Binder variants against a putative RecB-superfamily nuclease

The target was a putative bacterial nuclease of the restriction endonuclease-like (RecB) superfamily.

Target sequence: MNKNTAYGNKFIDTLAQEIKLAFPEAKGYSARNLRYMKRFAREITDQNFLQTVSAKLPWSHNLVLIEKLKTMESRYWYGVKAIENGWSVAVLEHQIATGLIDREQGGKL

Starting minibinder sequence: SSPEAVAALEREIAARKAAVDEIGRRYDERLIDGEAKRVLDETVPLIKKGLIAFLVIRFRARQ

Predicted complex (target, then binder):
Amino acid sequence: MNKNTAYGNKFIDTLAQEIKLAFPEAKGYSARNLRYMKRFAREITDQNFLQTVSAKLPWSHNLVLIEKLKTMESRYWYGVKAIENGWSVAVLEHQIATGLIDREQGGKL
Amino acid sequence: SSPEAVAALEREIAARKAAVDEIGRRYDERLIDGEAKRVLDETVPLIKKGLIAFLVIRFRARQ
């Protein structure tokens, strides 16, 4: 872990502890989830994606999209599929892992 | 969404942003390393944007 990552992680750990002290009934503010919030904000900057995909899926689905996919094109494609088909997180993960996008687009490319 | 639910969301956003700013201030006051300060200056805005996104997304899922 480089020094810059350590500084950011230390801040986030402290933030999680302080939120728990100040707001003991608040949920979702673990250090792990705060790191996901930071990553989400860094990687998801397109307002159209936020409104048409992110806002229509639970947080857990959004985390799968940023963790398992590297391009915004694939994130959009799988996000729309999850919305259209009402996929659970497990189904979304499975479809990504088995390359559904390649099977459905590969026949046209 | 009811006006009361939206007001509660806005209060939660404000409270969490205030917590991030307060902790960021405490870290900023003690930084000696300019690179550490640069990392903190990047991290605070990203956390604030991310927590807004998280809270809005969670709010919509509950509606």
């Amino acid at each position: 872990m480089n020094k810059n990552t350590a500084y950011g992680n230390k801040f986030i750990d402290t933030l999680a502890q302080e939120i728990k002290l100040a707001f003991p009934e608040a949920k979702g503010y673990s250090a792990r989830n705060l790191r996901y919030m930071k990553r989400f904000a860094r990687e998801i900057t397109d307002q159209n994606f936020l409104q048409t995909v992110s806002a229509k899926l639970p947080w857990s689905h959004n985390l799968v999209l940023i963790e398992k996919l590297k391009t915004m094109e694939s994130r959009y494609w799988y996000g729309v599929k999850a919305i259209e088909n009402g996929w659970s997180v497990a189904v979304l993960e499975h479809q990504i892992a088995t390359g559904l996008i390649d099977r459905e687009q590969g026949g046209k490319l | 969404s009811s006006p009361e639910a939206v007001a509660a969301l806005e209060r939660e956003i404000a409270a969490r942003k205030a917590a991030v700013d307060e902790i960021g201030r405490r870290y900023d006051e003690r930084l000696i390393d300019g690179e550490a300060k640069r990392v903190l200056d990047e991290t605070v805005p990203l956390i604030k944007k991310g927590l807004i996104a998280f809270l809005v997304i969670r709010f919509r899922a509950r509606q």

All complexes described here were computer models, so both contacts and outcomes are predictions rather than measurements.

1. Editing Arg58 to Tyr, in the binder's second helix, made the design rank worse than the start, which remained the incumbent. The arginine had hydrogen-bonded to the backbone of target Lys27, whereas the tyrosine found no lasting partner. Binder Glu12 also lost its hydrogen bond to target Tyr29. A stiff ring was probably less able than a long, flexible donor to reach the target's backbone.

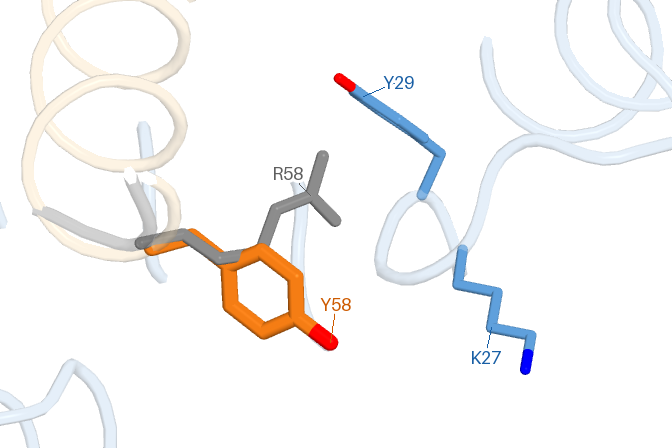
Binder Arg58 to Tyr near target Lys27 and Tyr29, with the old side chain in gray, the new one in orange and target residues in blue. Dashes in these pictures mark polar contacts in a single prediction; some don't hold up in repeat predictions, and the text doesn't count them.

2. Leu51 to Asp and Phe54 to Trp, both in helix 2, together ranked far worse. Leu51 had grazed target Met37, and Phe54 had rested against target Gly28, Met37 and Trp59. The variant could not be placed reliably, so its contacts were unknown. Either a charge beside this largely nonpolar patch or an oversized ring within it could have been responsible.

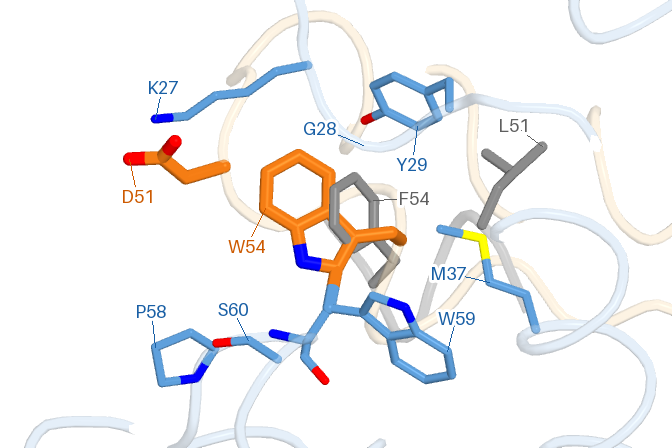
Binder Leu51 to Asp and Phe54 to Trp, with target residues including Gly28, Tyr29, Met37 and Trp59.

3. Pairing Arg58 to Tyr with Arg60 to Trp, near the end of helix 2, was predicted to diminish binding. The hydrogen bonds from binder Arg58 to target Lys27 and from binder Glu12 to target Tyr29 disappeared again. Trp60 only brushed target Ala55, where the arginine had packed, and evidently did not make up for the tyrosine.

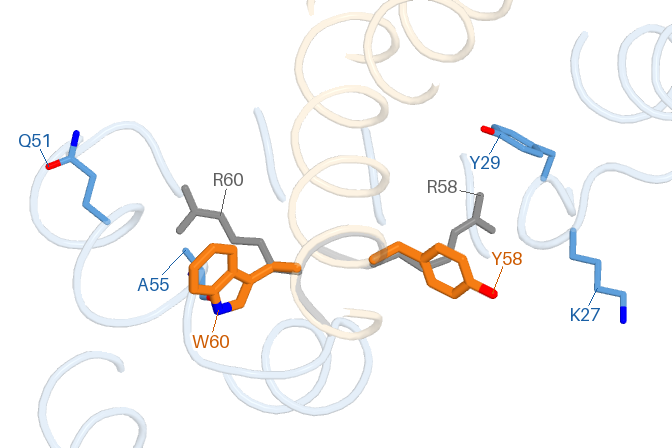
Binder Arg58 to Tyr and Arg60 to Trp, with target Lys27, Tyr29, Gln51 and Ala55.

4. With Gly50 to Asn alone, in the middle of helix 2, the design ranked far worse. The glycine had been in faint contact with target Met37 and Ala41, and the asparagine variant gave no trustworthy binding arrangement. Glycine is usually a poor helix former, but its lack of a side chain probably let this helix lie close to the target.

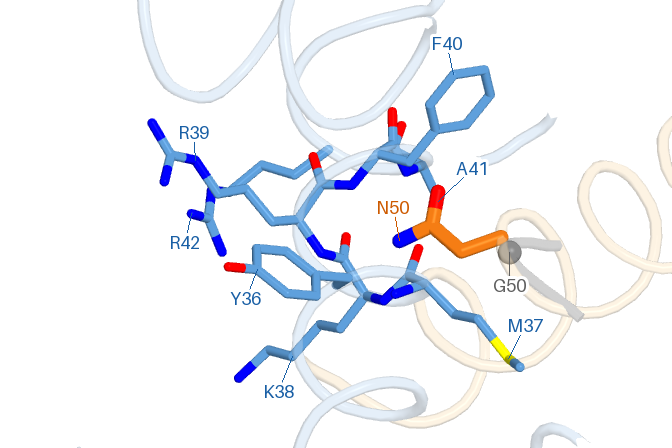
Binder Gly50 to Asn, laid onto the earlier design's pose, with target residues including Met37, Lys38, Phe40 and Ala41.

5. Ile23 to Met in helix 1, combined with Phe54 to Leu in helix 2, was predicted to diminish binding sharply. Met23 kept the isoleucine's contacts with target Phe11 and Glu18 and added Thr14 and Leu15. Leu54 held on to target Trp59 but lost Gly28 and Met37. Some packing appeared elsewhere, while the hydrogen bond from binder Glu12 vanished. Losing the broad aromatic face was a plausible cause, though neither edit was tested alone.

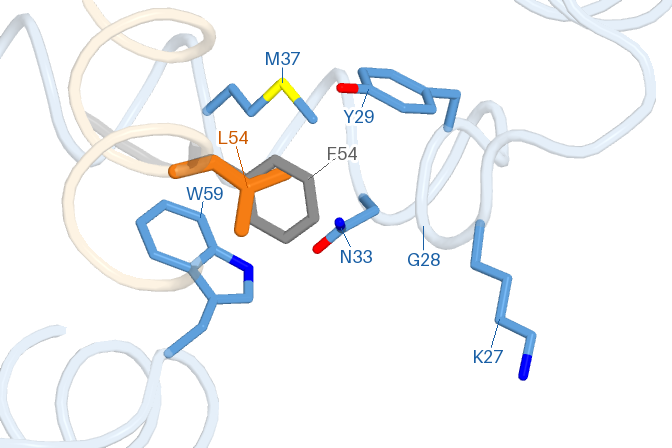
Binder Phe54 to Leu, with target residues including Gly28, Tyr29, Met37 and Trp59.

6. Arg16 to Ala, in helix 1, ranked better, and this variant became the incumbent. The arginine had lain against target Phe23 and Tyr29 and hydrogen-bonded to the latter, while the alanine hardly reached Tyr29. Elsewhere, binder Glu35 gained packing against target Asn4. Since the edited site itself lost interactions, the contacts did not readily explain the improvement.

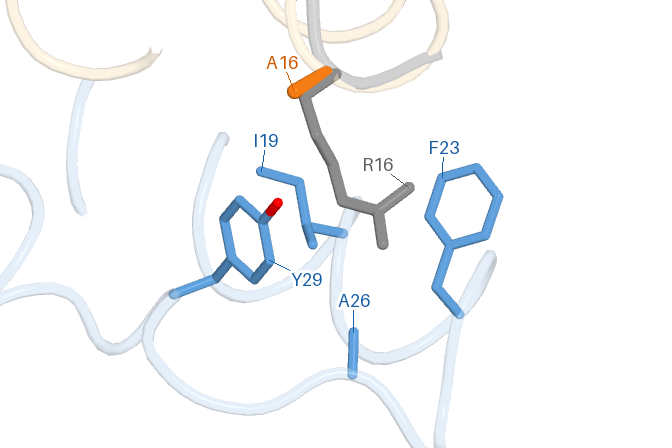
Binder Arg16 to Ala, with target Ile19, Phe23, Ala26 and Tyr29.

7. A variant carrying Leu40 to Val and Gly50 to Phe, both in helix 2, ranked far worse than the new incumbent. Leu40 had leaned on target Phe11, and Gly50 had sat just within reach of target Met37 and Ala41. No dependable pose emerged afterward. Crowding at position 50 would fit the asparagine result, although the shorter, beta-branched valine may also have contributed.

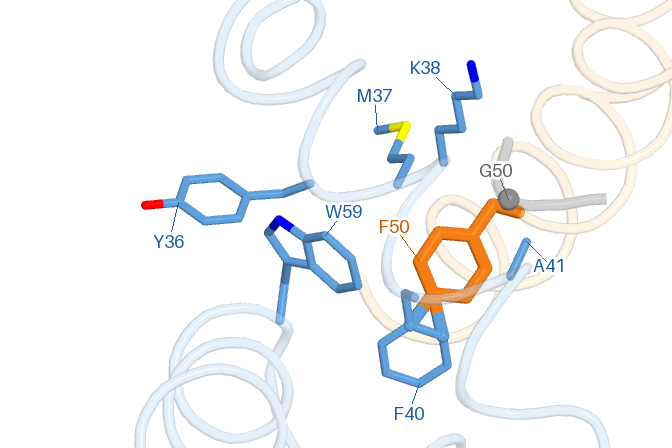
Binder Gly50 to Phe, with target residues including Met37, Phe40, Ala41 and Trp59.

8. Tyr27 to Ile in helix 1, together with Gly50 to Asn, was predicted to diminish binding greatly. The binder adopted a different pose, in which Ile27 met target Phe11, Thr14 and Leu15. The tyrosine had contacted target Tyr7, Phe11 and Thr14, with a hydrogen bond to Thr14. Asn50 packed against target Tyr29, Met37 and Trp59 and made a backbone hydrogen bond to Tyr29. These new contacts may have reflected an asparagine that could not fit the original arrangement.

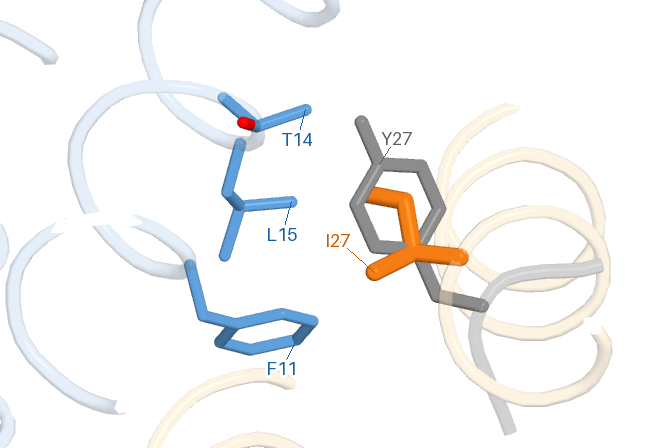
Binder Tyr27 to Ile, with the old binder laid onto the new pose, beside target Phe11, Thr14 and Leu15.

9. Glu12 to Leu in helix 1 and Glu35 to Met in helix 2 jointly ranked far worse. Leu12 gave up the hydrogen bond to target Tyr29 and made no persistent contact. Met35 still touched target Asn4 but no longer hydrogen-bonded to it. Binder Ile47 and Leu51 gained packing against target Leu34, as did binder Phe54 against target Tyr29. Removing two acidic groups near a lysine-rich site may have outweighed those gains, but the edits' effects could not be separated.

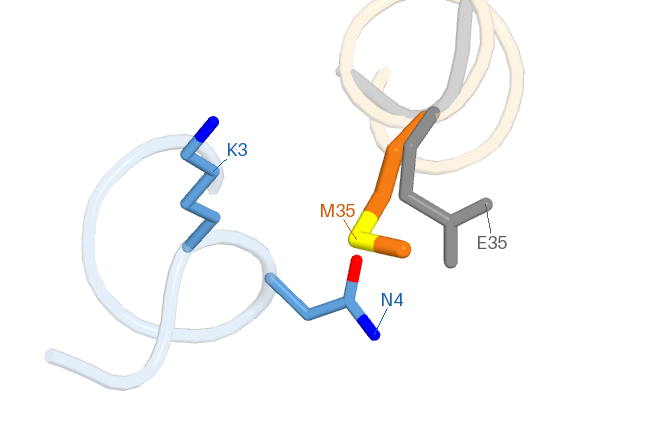
Binder Glu35 to Met, with target Lys3 and Asn4.

10. On its own, Tyr27 to Ile left the ranking essentially unchanged and was not kept. The isoleucine retained contact with target Phe11 but lost Tyr7 and Thr14, including the hydrogen bond to Thr14, while binder Asp33 gained one to target Tyr7. The tyrosine's hydroxyl therefore seemed dispensable, which pointed to Gly50 to Asn as the main problem in variant 8.

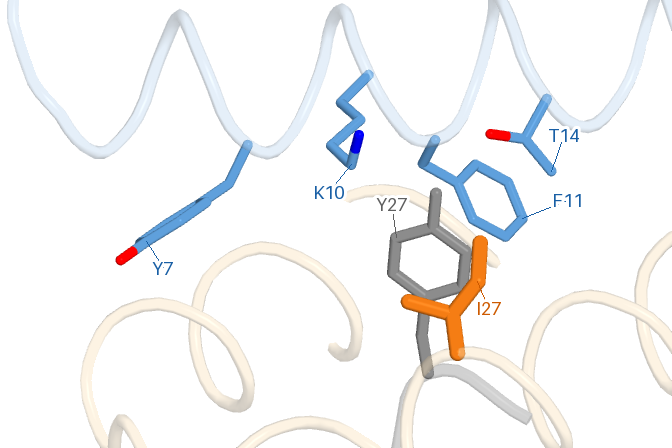
Binder Tyr27 to Ile, with target Tyr7, Lys10, Phe11 and Thr14.

11. Ile57 to Met plus Arg60 to Glu, late in helix 2, ranked about level with the incumbent, which stayed in place. Met57 preserved packing against target Ser54 and Trp59 and traded Pro58 for Asn62. Glu60 lost the arginine's hydrogen bond to the backbone of target Ala55 and only skimmed that residue. This end of the helix appeared tolerant, unless the two edits offset each other.

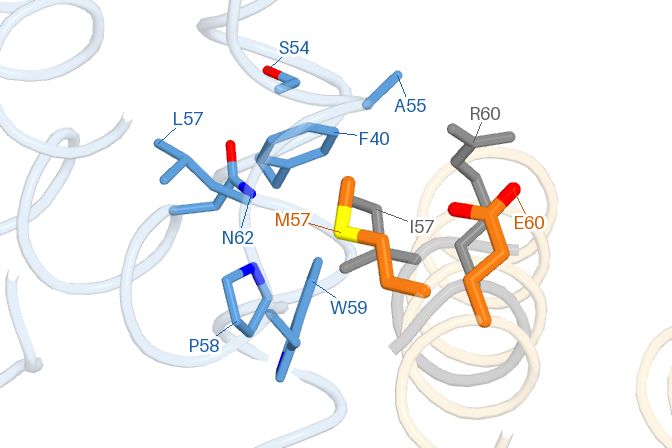
Binder Ile57 to Met and Arg60 to Glu, with target residues including Ser54, Ala55, Pro58, Trp59 and Asn62.

12. Leu51 to Met and Ile52 to Thr, neighbors in helix 2, were predicted to boost binding, and both were carried forward. Met51 lay against target Tyr29 and Met37, just as the leucine had in the incumbent, and neither residue at position 52 engaged the target consistently. Binder Asp33 gained a hydrogen bond to target Tyr7, while binder Ile23 lost contact with target Thr14. Flexible methionine may have fitted the patch more comfortably, but the contacts did not show which edit helped.

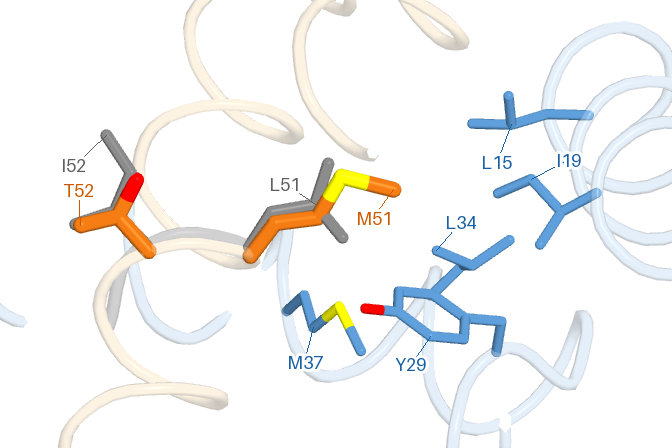
Binder Leu51 to Met and Ile52 to Thr, with target Leu15, Ile19, Tyr29, Leu34 and Met37.

13. With Asp33 to Leu in the connecting loop and Leu46 to Phe in helix 2, the design ranked far worse. Leu33 lost the aspartate's hydrogen bond and packing with target Tyr7. Phe46 kept target Ala41 and Arg42 but no longer reached Lys38. Binder Ile47 also parted from target Ile12, and binder Arg60 lost its hydrogen bond to target Ala55. A greasy residue in the loop, a bulky ring on the contact face, or both may have disturbed the fit.

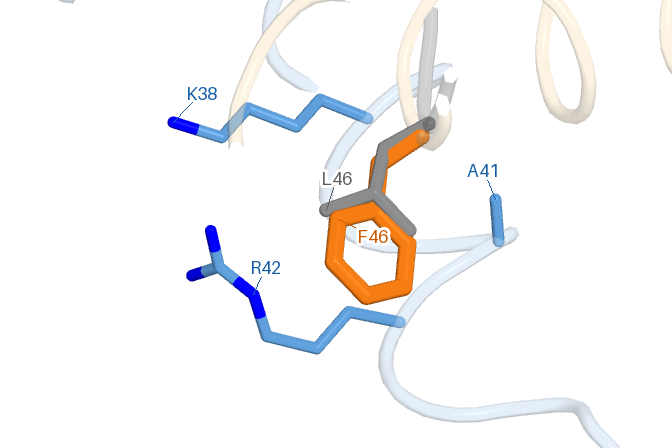
Binder Leu46 to Phe, with target Lys38, Ala41 and Arg42.

14. Combining Tyr27 to Ile with Gly50 to Glu was predicted to diminish binding severely. In the incumbent, Tyr27 had rested on target Lys10, Phe11 and Thr14, with Gly50 close to target Met37 and Ala41. The variant's placement was too uncertain to assign contacts. Because Ile27 had been tolerated earlier, the glutamate was the likelier cause, again suggesting little room at position 50.

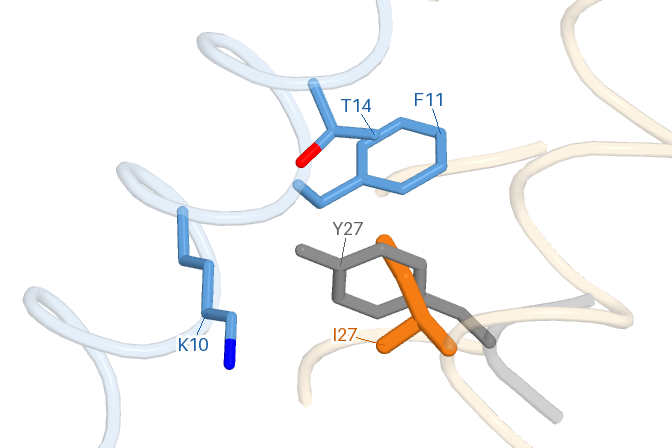
Binder Tyr27 to Ile, with target Lys10, Phe11 and Thr14.

15. Tyr27 to Lys and Arg58 to Val, one in each helix, ranked far worse as a pair. The new lysine still touched target Phe11 and Thr14 but lost Lys10, and the valine could not replace the arginine's hydrogen bond to the backbone of target Lys27. That missing bond, valine's weak helix preference and charge repulsion from target Lys10 were all possible causes.

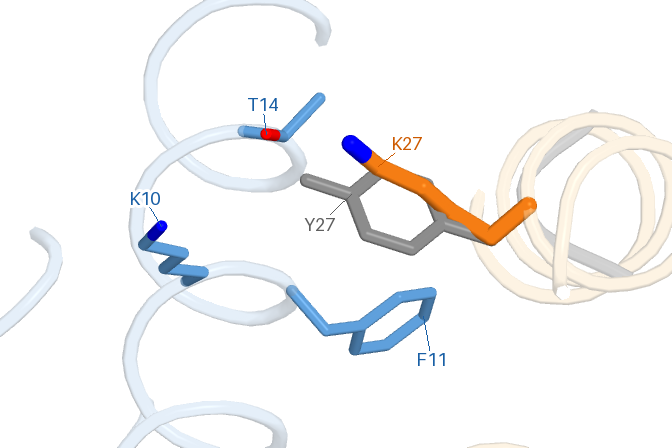
Binder Tyr27 to Lys, with target Lys10, Phe11 and Thr14.

16. Ala16 to Arg together with Asp28 to Arg, both in helix 1, ranked better and became the incumbent. The restored Arg16 recovered its packing against target Phe23 and Tyr29 and its hydrogen bond to Tyr29. Binder Ala19 also met target Phe23, while binder Glu12 lost its bond to target Tyr29. Position 28 had no stable target contact before or after. Since removing Arg16 had helped in variant 6, the gain may have come from the charge reversal at position 28 or depended on the changed sequence around the arginine.

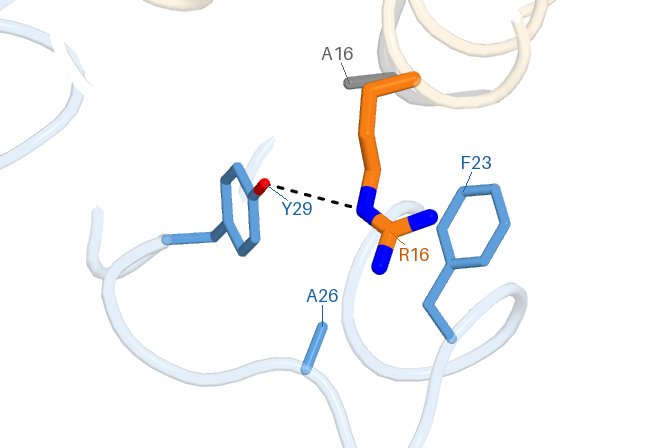
Binder Ala16 to Arg, with target Phe23, Ala26 and Tyr29.

17. Editing Tyr27 to His and Arg58 to Lys made no clear difference to the ranking, so neither was retained. His27 kept target Phe11 but lost Thr14, and Lys58 made only glancing contact with target Lys27 in place of a hydrogen bond. That bond was apparently not essential here. Unlike tyrosine and valine, lysine preserved a long, positively charged side chain at position 58, which may have mattered more.

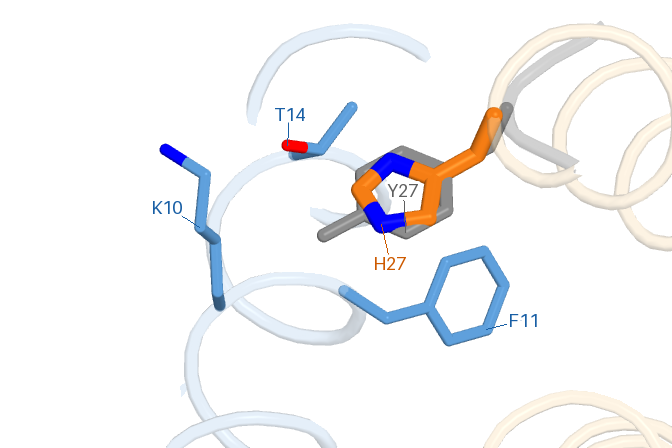
Binder Tyr27 to His, with target Lys10, Phe11 and Thr14.

18. Ala15 to Met in helix 1 and Ile57 to Val in helix 2 ranked on a par with the incumbent and were not adopted. Met15 packed against target Phe23, which the alanine had scarcely reached, while Val57 kept target Pro58 and Trp59 but lost Ser54. A small gain may have balanced a small loss, or neither edit may have mattered much.

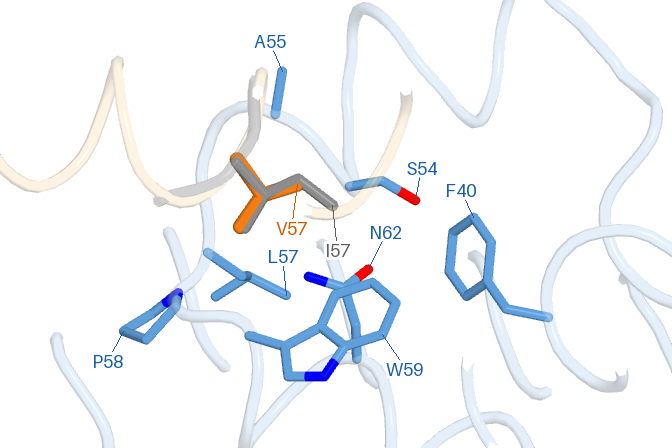
Binder Ile57 to Val, with target residues including Ser54, Pro58 and Trp59.

The best design overall was variant 16, which ranked far better than the start. With position 16 back to arginine, its net edits were Asp28 to Arg, Leu51 to Met and Ile52 to Thr, and its interface was modeled with confidence.

Final sequence: SSPEAVAALEREIAARKAAVDEIGRRYRERLIDGEAKRVLDETVPLIKKGMTAFLVIRFRARQ

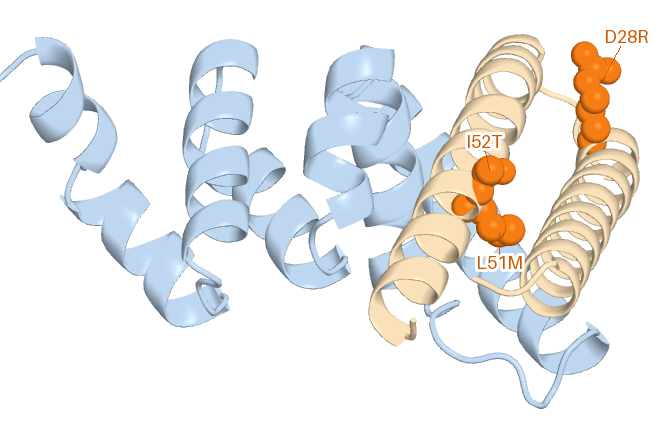
The whole final complex, with the target in pale blue, the binder in pale orange and side chains that differ from the start as orange spheres.

For this target, the predictions favored a mostly nonpolar face spread across two helices. Binder Tyr27, Leu40, Thr43 and Val44 gathered around target Phe11, and binder Val20 and Ile23 covered target Leu15. Binder Leu46 and Ile47 lay against target Lys38. Further along, the preferred arrangement had methionine at binder position 51 against target Tyr29 and Met37, phenylalanine at 54 spanning target Gly28, Met37 and Trp59, and a medium-sized nonpolar residue at 57 beside target Trp59.

Around that core, the predictions favored keeping polar partners: binder Asp33 for target Tyr7, binder Glu35 for target Asn4, and arginine or lysine at binder position 58 near target Lys27. Binder position 27 accepted isoleucine or histidine, while the evidence at 16 was mixed. Binder Arg28 and Thr52 made no steady contacts and, like Met51, arrived in paired edits, so their individual value remained unknown.

The clearest thing to avoid was replacing binder Gly50, since every variant with asparagine, phenylalanine or glutamate there ranked far worse. Tyrosine at binder position 58 was also disfavored. On the weaker evidence of paired edits, so were resizing Phe54, enlarging Leu46, putting aspartate at 51, and exchanging the binder's acidic contact residues for nonpolar ones.